The starting design is an 88-residue helical minibinder that rests mainly its first and third helices against a loop-rich surface of its target, a DUF6194 domain-containing protein. All structures and binding effects described here are computed predictions rather than measurements.

Target sequence: MSMEQIIATVRGFDGALVFVPEPGDGFPEIAWGDAFFYYAPDGGMPQNVQPYGTIVTKDCPDDATSDLDPPGRRRVNIHVDRPTFRELTGEDPHGVGRPHDHAAADRVMPHPVYGALGWVSVVNPGDRTTDTVMRLLLDAHNAARRRYERRHGPARPEGDDCRYSR

Starting binder sequence: GHNVDWDEVDGAIFQVRFLNAYGAYMTKEQLEKQRQQAIDAYKILKRAIKELENDPDYKGMVKVYRRAAKIAGRLLLELYGIDVKDLN

The two are predicted to dock like this:
């Protein structure tokens, strides 16, 4: 599954914002070509809010165990809830995790750095993980929408739902 | 319940992750725009740790927050010359 296909799917989610840094965006070159997925129904980049999913394409000093520097390698990172984390990994995110081969492709595993915060990762999603990755991204999107609604109230759908009338 | 603003803590974690990944590659102008957010991220994490550290249900989260706070302190010194002992 290509990075372009993942981005196209997320762009189809209602209220999603996909940010891909390019030259001139004020982001450093190491961030160029990565993708950041937000719930942002106003279209503006949220402040102090994590993306609910990312695609990273290069190793960083604190995050280098997935061997991402070779061409064509990328890692999809997705925030999931605790029951889903346990279902996917067989581990509790708040406990001590097992060792993983974080460079292994097409496998769902705890994020190498942020697994304890409910992040899972897939290097180069393929036949085993593509359907799972797409479902997890939709779930993460919907969770981000719920967090947004706690702060701002619901985004108005088509059709009237007048909660203020009583 | 705990008196923790989880969205605020989430933002602080992201700020630390962002600077840890990218800070060494950023210009001084880009870093200066992030200075106050970096200080606030450290303080937010320290506050959250203090609120949660005696609750065994949050033991795993506290470990991650302590690691993030340690990283934030290192970055404040390395990128901004700020010693966290001088913050209250």
């Amino acid at each position: 599954m290509s990075m372009e296909q993942i981005i196209a799917t997320v762009r189809g989610f209602d209220g999603a914002l996909v940010f891909v840094p390019e030259p001139g965006d004020g982001f450093p070159e190491i961030a160029w070509g990565d993708a950041f997925f937000y719930y942002a129904p106003d279209g503006g980049m949220p402040q102090n809010v994590q993306p609910y999913g990312t695609i990273v394409t290069k190793d960083c000093p604190d995050d280098a165990t997935s061997d991402l520097d070779p061409p064509g390698r990328r890692r999809v990172n997705i925030h999931v809830d605790r029951p889903t984390f346990r279902e996917l990994t067989g581990e509790d995110p708040h406990g001590v995790g097992r060792p993983h081969d974080h460079a292994a492709a097409d496998r769902v595993m705890p994020h190498p750095v942020y697994g304890a915060l409910g992040w899972v990762s897939v290097v180069n999603p393929g036949d085993r993980t593509t359907d799972t990755v797409m479902r997890l991204l939709l779930d993460a999107h919907n969770a981000a929408r719920r967090r947004y609604e706690r702060r701002h109230g619901p985004a108005r759908p088509e059709g009237d739902d007048c909660r203020y009338s009583r | 319940g705990h008196n923790v603003d989880w969205d605020e803590v989430d933002g602080a974690i992201f700020q630390v992750r962002f600077l840890n990944a990218y800070g060494a590659y950023m210009t001084k102008e880009q870093l200066e725009k992030q200075r106050q957010q970096a200080i606030d991220a450290y303080k937010i994490l320290k506050r959250a740790i203090k609120e949660l550290e005696n609750d065994p249900d949050y033991k795993g989260m506290v470990k991650v927050y302590r690691r993030a706070a340690k990283i934030a302190g290192r970055l404040l010194l390395e990128l901004y010359g700020i010693d966290v002992k001088d913050l209250n």

On binder helix 1, D7 forms a salt bridge with target R150, D10 and R17 hydrogen-bond to target Q50, and F14 lies against target Q50 and P51. Further along, binder F18, Y22 and Y25 cover target F27, P28, I30 and A31. Helix 3 brings M61 to target H94, and V64 and Y65 to target L117. Each trial mutates the best design so far, called the parent sequence, and is compared with it. Mutations always refer to the binder.

Trial 1 is D7->P + D57->E. D7 pairs with target R150, while D57, in a loop, only grazes target H94. The model suggests that the pair leaves affinity much higher than before, and both mutations are carried forward. P7 has no stable contact, but E57 forms a salt bridge with target R82 and a backbone hydrogen bond to target H94. Binder R67 and I71 also engage target D62, as binder N20 loses its bond to it. Glutamate's extra reach plausibly outweighs the lost salt bridge at position 7, although neither mutation is tested alone.

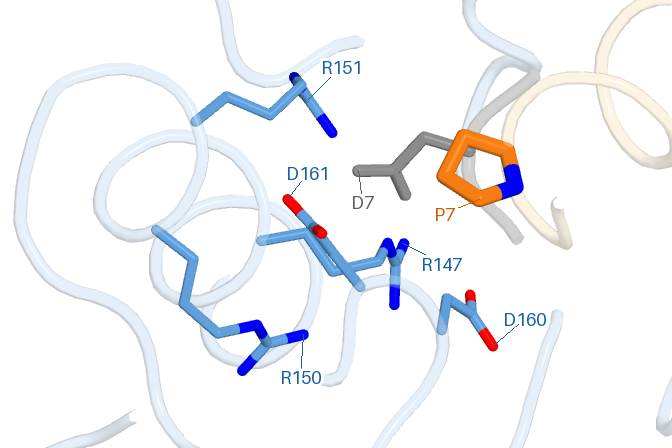
D7->P near target R147, R150 and R151, with the old side chain in gray, the new one in orange and target residues in blue. Dashes in these pictures mark polar contacts in a single prediction; the text counts only contacts that most of the models share.

Trial 2 is P7->D + G60->P. P7 makes no lasting contact, and G60, early in helix 3, shares a backbone-to-backbone hydrogen bond with target H94. As a result of these mutations, predicted affinity increases greatly, and the variant becomes the parent sequence. D7 now pairs with target R150 and R151, and P60 packs against target H94. Restored charge pairing may contribute, as may a rigid proline ring near the start of a helix, but their shares cannot be separated.

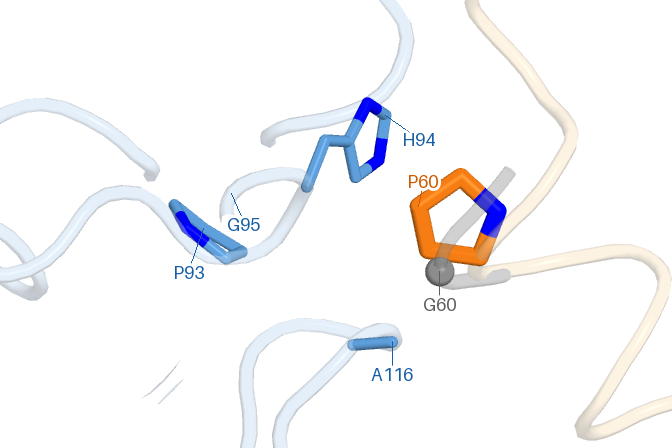
G60->P beside target P93, H94, G95 and A116.

Trial 3, F14->V, changes a helix 1 residue that lies against target F36, Q50 and P51. According to the prediction, it probably impairs binding severely, and the parent sequence stays. The variant cannot be placed reliably on the target. A short, branched valine likely fails to fill the space occupied by the aromatic ring.

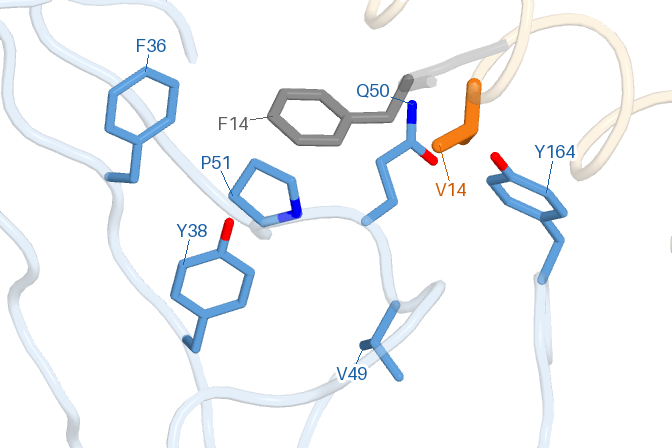
F14->V among target F36, Y38, Q50 and P51.

Trial 4 is N20->H + Y25->W, both in helix 1. N20 touches target P61 and hydrogen-bonds to its backbone, while Y25 rests on target P28 and I30. Put simply, the binder is expected to stick much less tightly, and neither mutation is kept. H20 lies against target D62 without the backbone bond, whereas W25 retains the tyrosine's partners. The missing bond may be the cost, though the bulk of tryptophan could also matter.

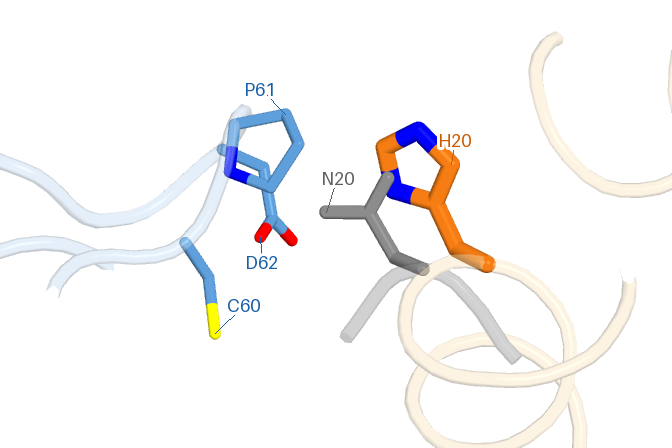
N20->H next to target C60, P61 and D62.

Trial 5 is A21->Y + P60->Q. A21, in helix 1, touches target C60, and P60 touches target H94. Computed comparison places the variant far below the parent sequence, which is retained. Y21 still meets target C60 and Q60 meets target H94 and G95, but binder M61 loses its packing against H94. Tyrosine may crowd a small site, or glutamine may relax a backbone that proline holds in place.

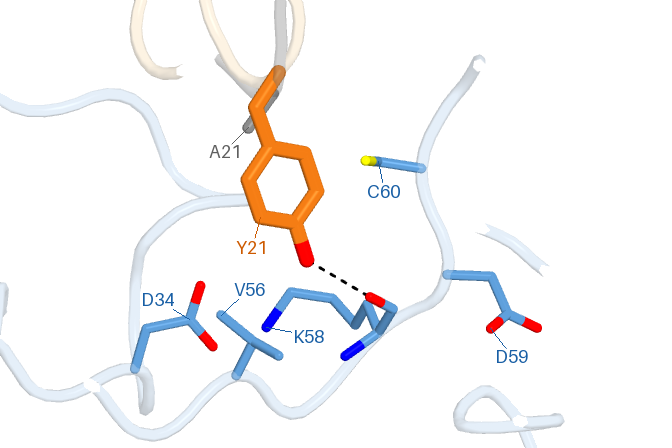
A21->Y with target D34, V56 and C60.

Trial 6 is W6->Y + R67->K. W6, in helix 1, has no regular target partner, while R67, in helix 3, hydrogen-bonds to the backbone of target D62 and leans on target V113. The model suggests that affinity ends up much lower, so the pair is dropped. Neither new residue holds a contact. Lysine preserves the charge, which hints that the reach and hydrogen-bonding geometry of arginine matter, although an effect at position 6 remains possible.

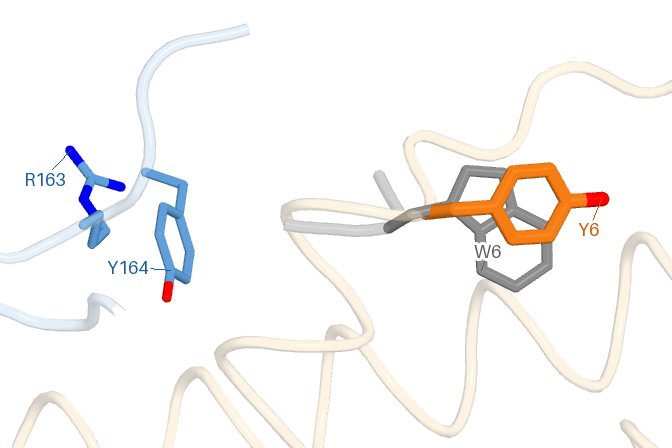
W6->Y with target R163 and Y164.

Trial 7 is D10->Y + Y65->F. D10 touches and hydrogen-bonds to target Q50, and Y65 sits against target L117. With these mutations, computed affinity decreases sharply, and the parent sequence stands. Y10 spreads over target Q50, H79 and L117 but lacks the hydrogen bond, while F65 still meets L117. The added packing apparently fails to offset the loss of the aspartate, the hydroxyl at position 65, or both.

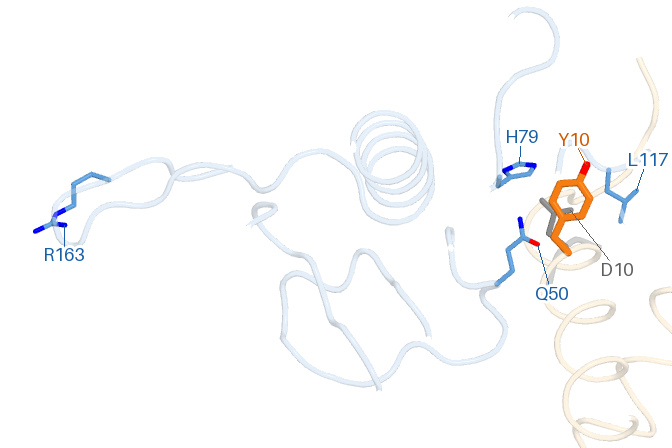
D10->Y near target Q50, H79 and L117.

Trial 8 is F18->Y + Y65->I, at residues that contact target F27 and L117, respectively. The combination is predicted to impair binding greatly and is not kept. No dependable bound arrangement emerges, so there are no new contacts to interpret. An added hydroxyl may be poorly accommodated beside target F27, or the branched isoleucine may substitute badly for a flat ring.

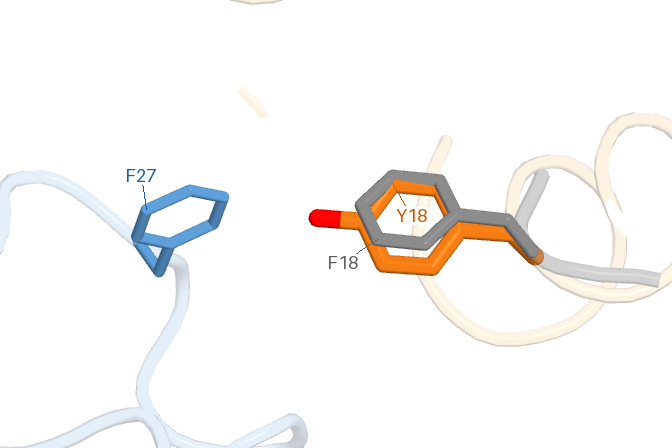
F18->Y beside target F27.

Trial 9 is W6->F + Y65->F. W6 makes no persistent contact with the target, and Y65 adjoins target L117. In short, the modelled binder sticks far less tightly, and the parent sequence is unchanged. F6 also lacks a partner and F65 keeps L117, so the contacts do not explain the result. Y65->F is shared with trial 7, which casts suspicion on removing the hydroxyl without isolating its effect.

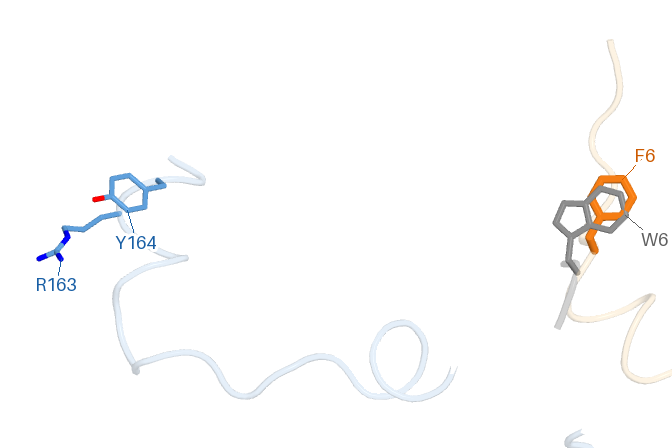
W6->F with target R163 and Y164.

Trial 10, M61->T, alters a helix 3 residue that touches both target H94 and L117. The prediction ranks it far below the parent sequence, and it is set aside. Its position on the target is uncertain. Threonine is shorter, more polar and less suited to a helix than methionine, and probably cannot span the two target residues.

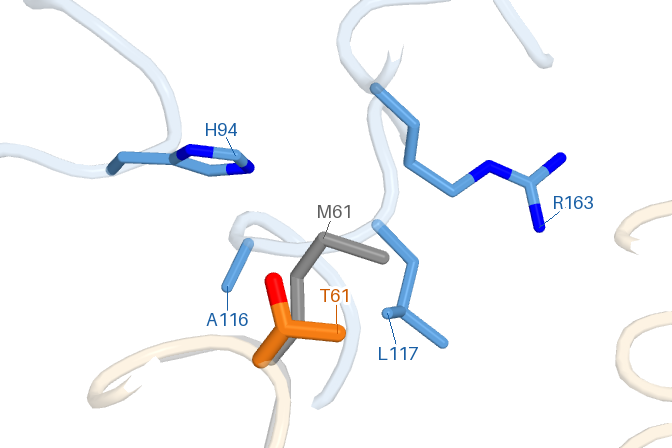
M61->T near target H94, A116 and L117, with the variant superimposed on the pose of the parent sequence.

Trial 11 is E57->D + V64->A. E57 makes a backbone hydrogen bond to target H94, and V64, in helix 3, packs against target Y114 and L117. The model suggests that the pair leaves affinity far lower, and it is not carried forward. D57 has no stable partner, and A64 only brushes target H94, A116 and L117. The binder shifts, and its I13, F14 and N20 lose interactions with target Y114, F36 and P61, respectively. Shortening the two side chains together seems to unsettle helix 1 as well.

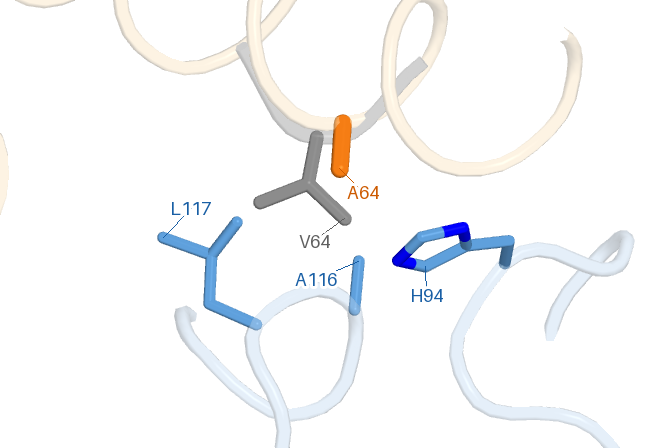
V64->A near target H94, A116 and L117, with the previous binder superimposed on the new pose.

Trial 12 is D7->E + D10->Q. D7 forms salt bridges with target R150 and R151, and D10 hydrogen-bonds to target Q50. As a result of the pair, expected affinity decreases steeply, so the parent sequence remains. E7 adds a salt bridge with target R147, but Q10 touches target Q50 without a hydrogen bond, and binder N20 trades target P61 for D62. As in trial 7, replacing D10 may be costly, and additional charge pairing does not ensure a better prediction.

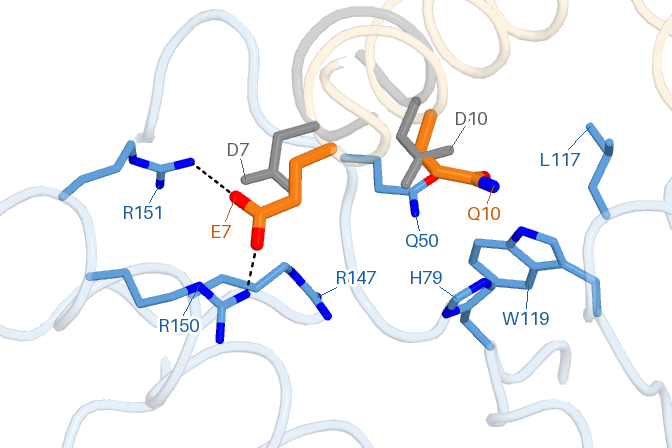
D7->E + D10->Q with target Q50, R147, R150 and R151.

Trial 13, Y25->Q, replaces the ring that covers target P28 and I30. In the model it probably impairs binding substantially, and the tyrosine stays. Q25 meets the same partners, while binder D7 loses its salt bridge with target R150 and binder R17 gains a hydrogen bond to target Q50. A flexible polar amide likely covers proline and isoleucine less well than a broad aromatic face.

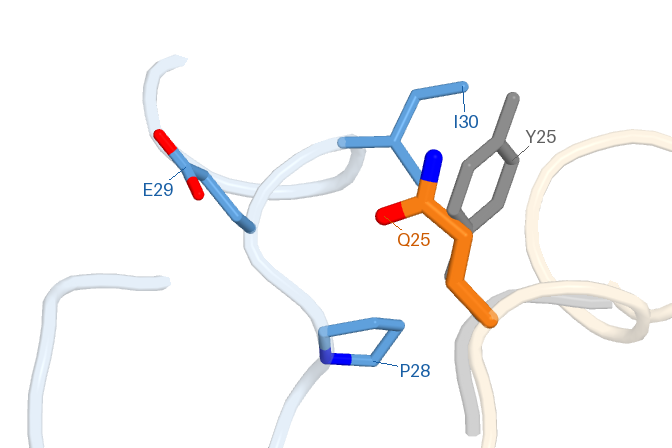
Y25->Q beside target P28, E29 and I30.

Trial 14, R17->W, changes a helix 1 residue that rests on target Y114. Put simply, the binder is predicted to stick more tightly, and this variant becomes the parent sequence. W17 keeps Y114 and also reaches target F36 and V56. Binder D10 gains a backbone hydrogen bond to target Q50, and binder N20 bonds to target D62 while losing its packing on P61. The large indole probably suits this mostly nonpolar patch better than a charged side chain does.

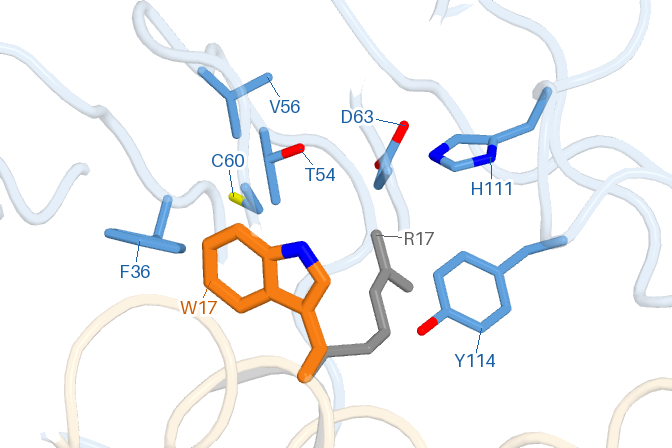
R17->W among target F36, V56 and Y114.

Trial 15 is Y25->M + Y58->A. Y25 lies on target P28 and I30, and loop residue Y58 lies on target H94. The computed ranking puts the variant below the parent sequence, and neither mutation is retained. M25 keeps both partners, but A58 has no lasting contact, and binder E57 loses its salt bridge with target R82 and a hydrogen bond to target H94. Y58 may both cover H94 and position its neighbor, although M25 could share the blame.

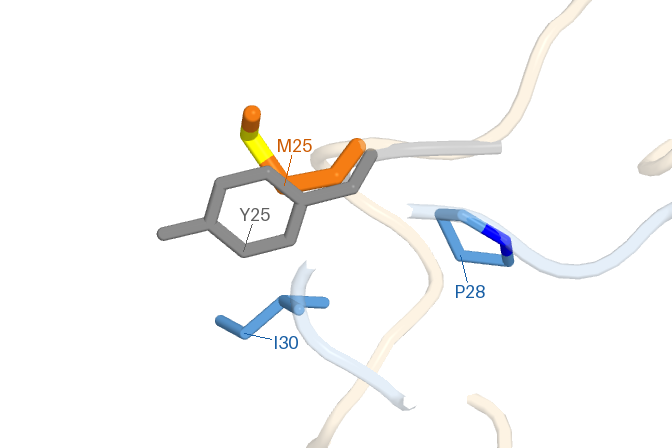
Y25->M beside target P28 and I30.

The best design overall comes from trial 14. It differs from the start by R17->W + D57->E + G60->P, is predicted to bind far better, and has a confidently modelled interface.

Final binder sequence: GHNVDWDEVDGAIFQVWFLNAYGAYMTKEQLEKQRQQAIDAYKILKRAIKELENDPEYKPMVKVYRRAAKIAGRLLLELYGIDVKDLN

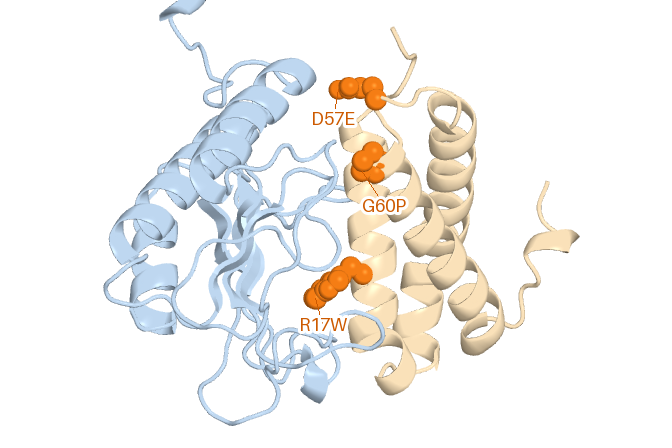
The whole final complex, with the target in pale blue, the binder in pale orange and the side chains that differ from the start as orange spheres.

Against this target, the predictions favor an aromatic face on binder helix 1, with F14 against target F36, Q50 and P51, W17 against target F36, V56 and Y114, and Y25 over target P28 and I30. On helix 3, they favor the long, nonpolar M61 between target H94 and L117. Single mutations support each of these choices. Paired mutations suggest, less firmly, keeping binder E57, Y58 and P60 around target H94, with the glutamate long enough to reach target R82, as well as binder F18 on target F27 and binder V64 and Y65 on target L117.

The favored polar contacts are an acidic residue at binder position 7 near target R151, binder D10 at target Q50, and binder N20 and R67 bonded to the backbone of target P61 and D62. The predictions disfavor shrinking the main packing residues or making them polar. They also argue for caution with seemingly conservative swaps that give up a hydrogen bond, even when charge is preserved or other contacts are gained.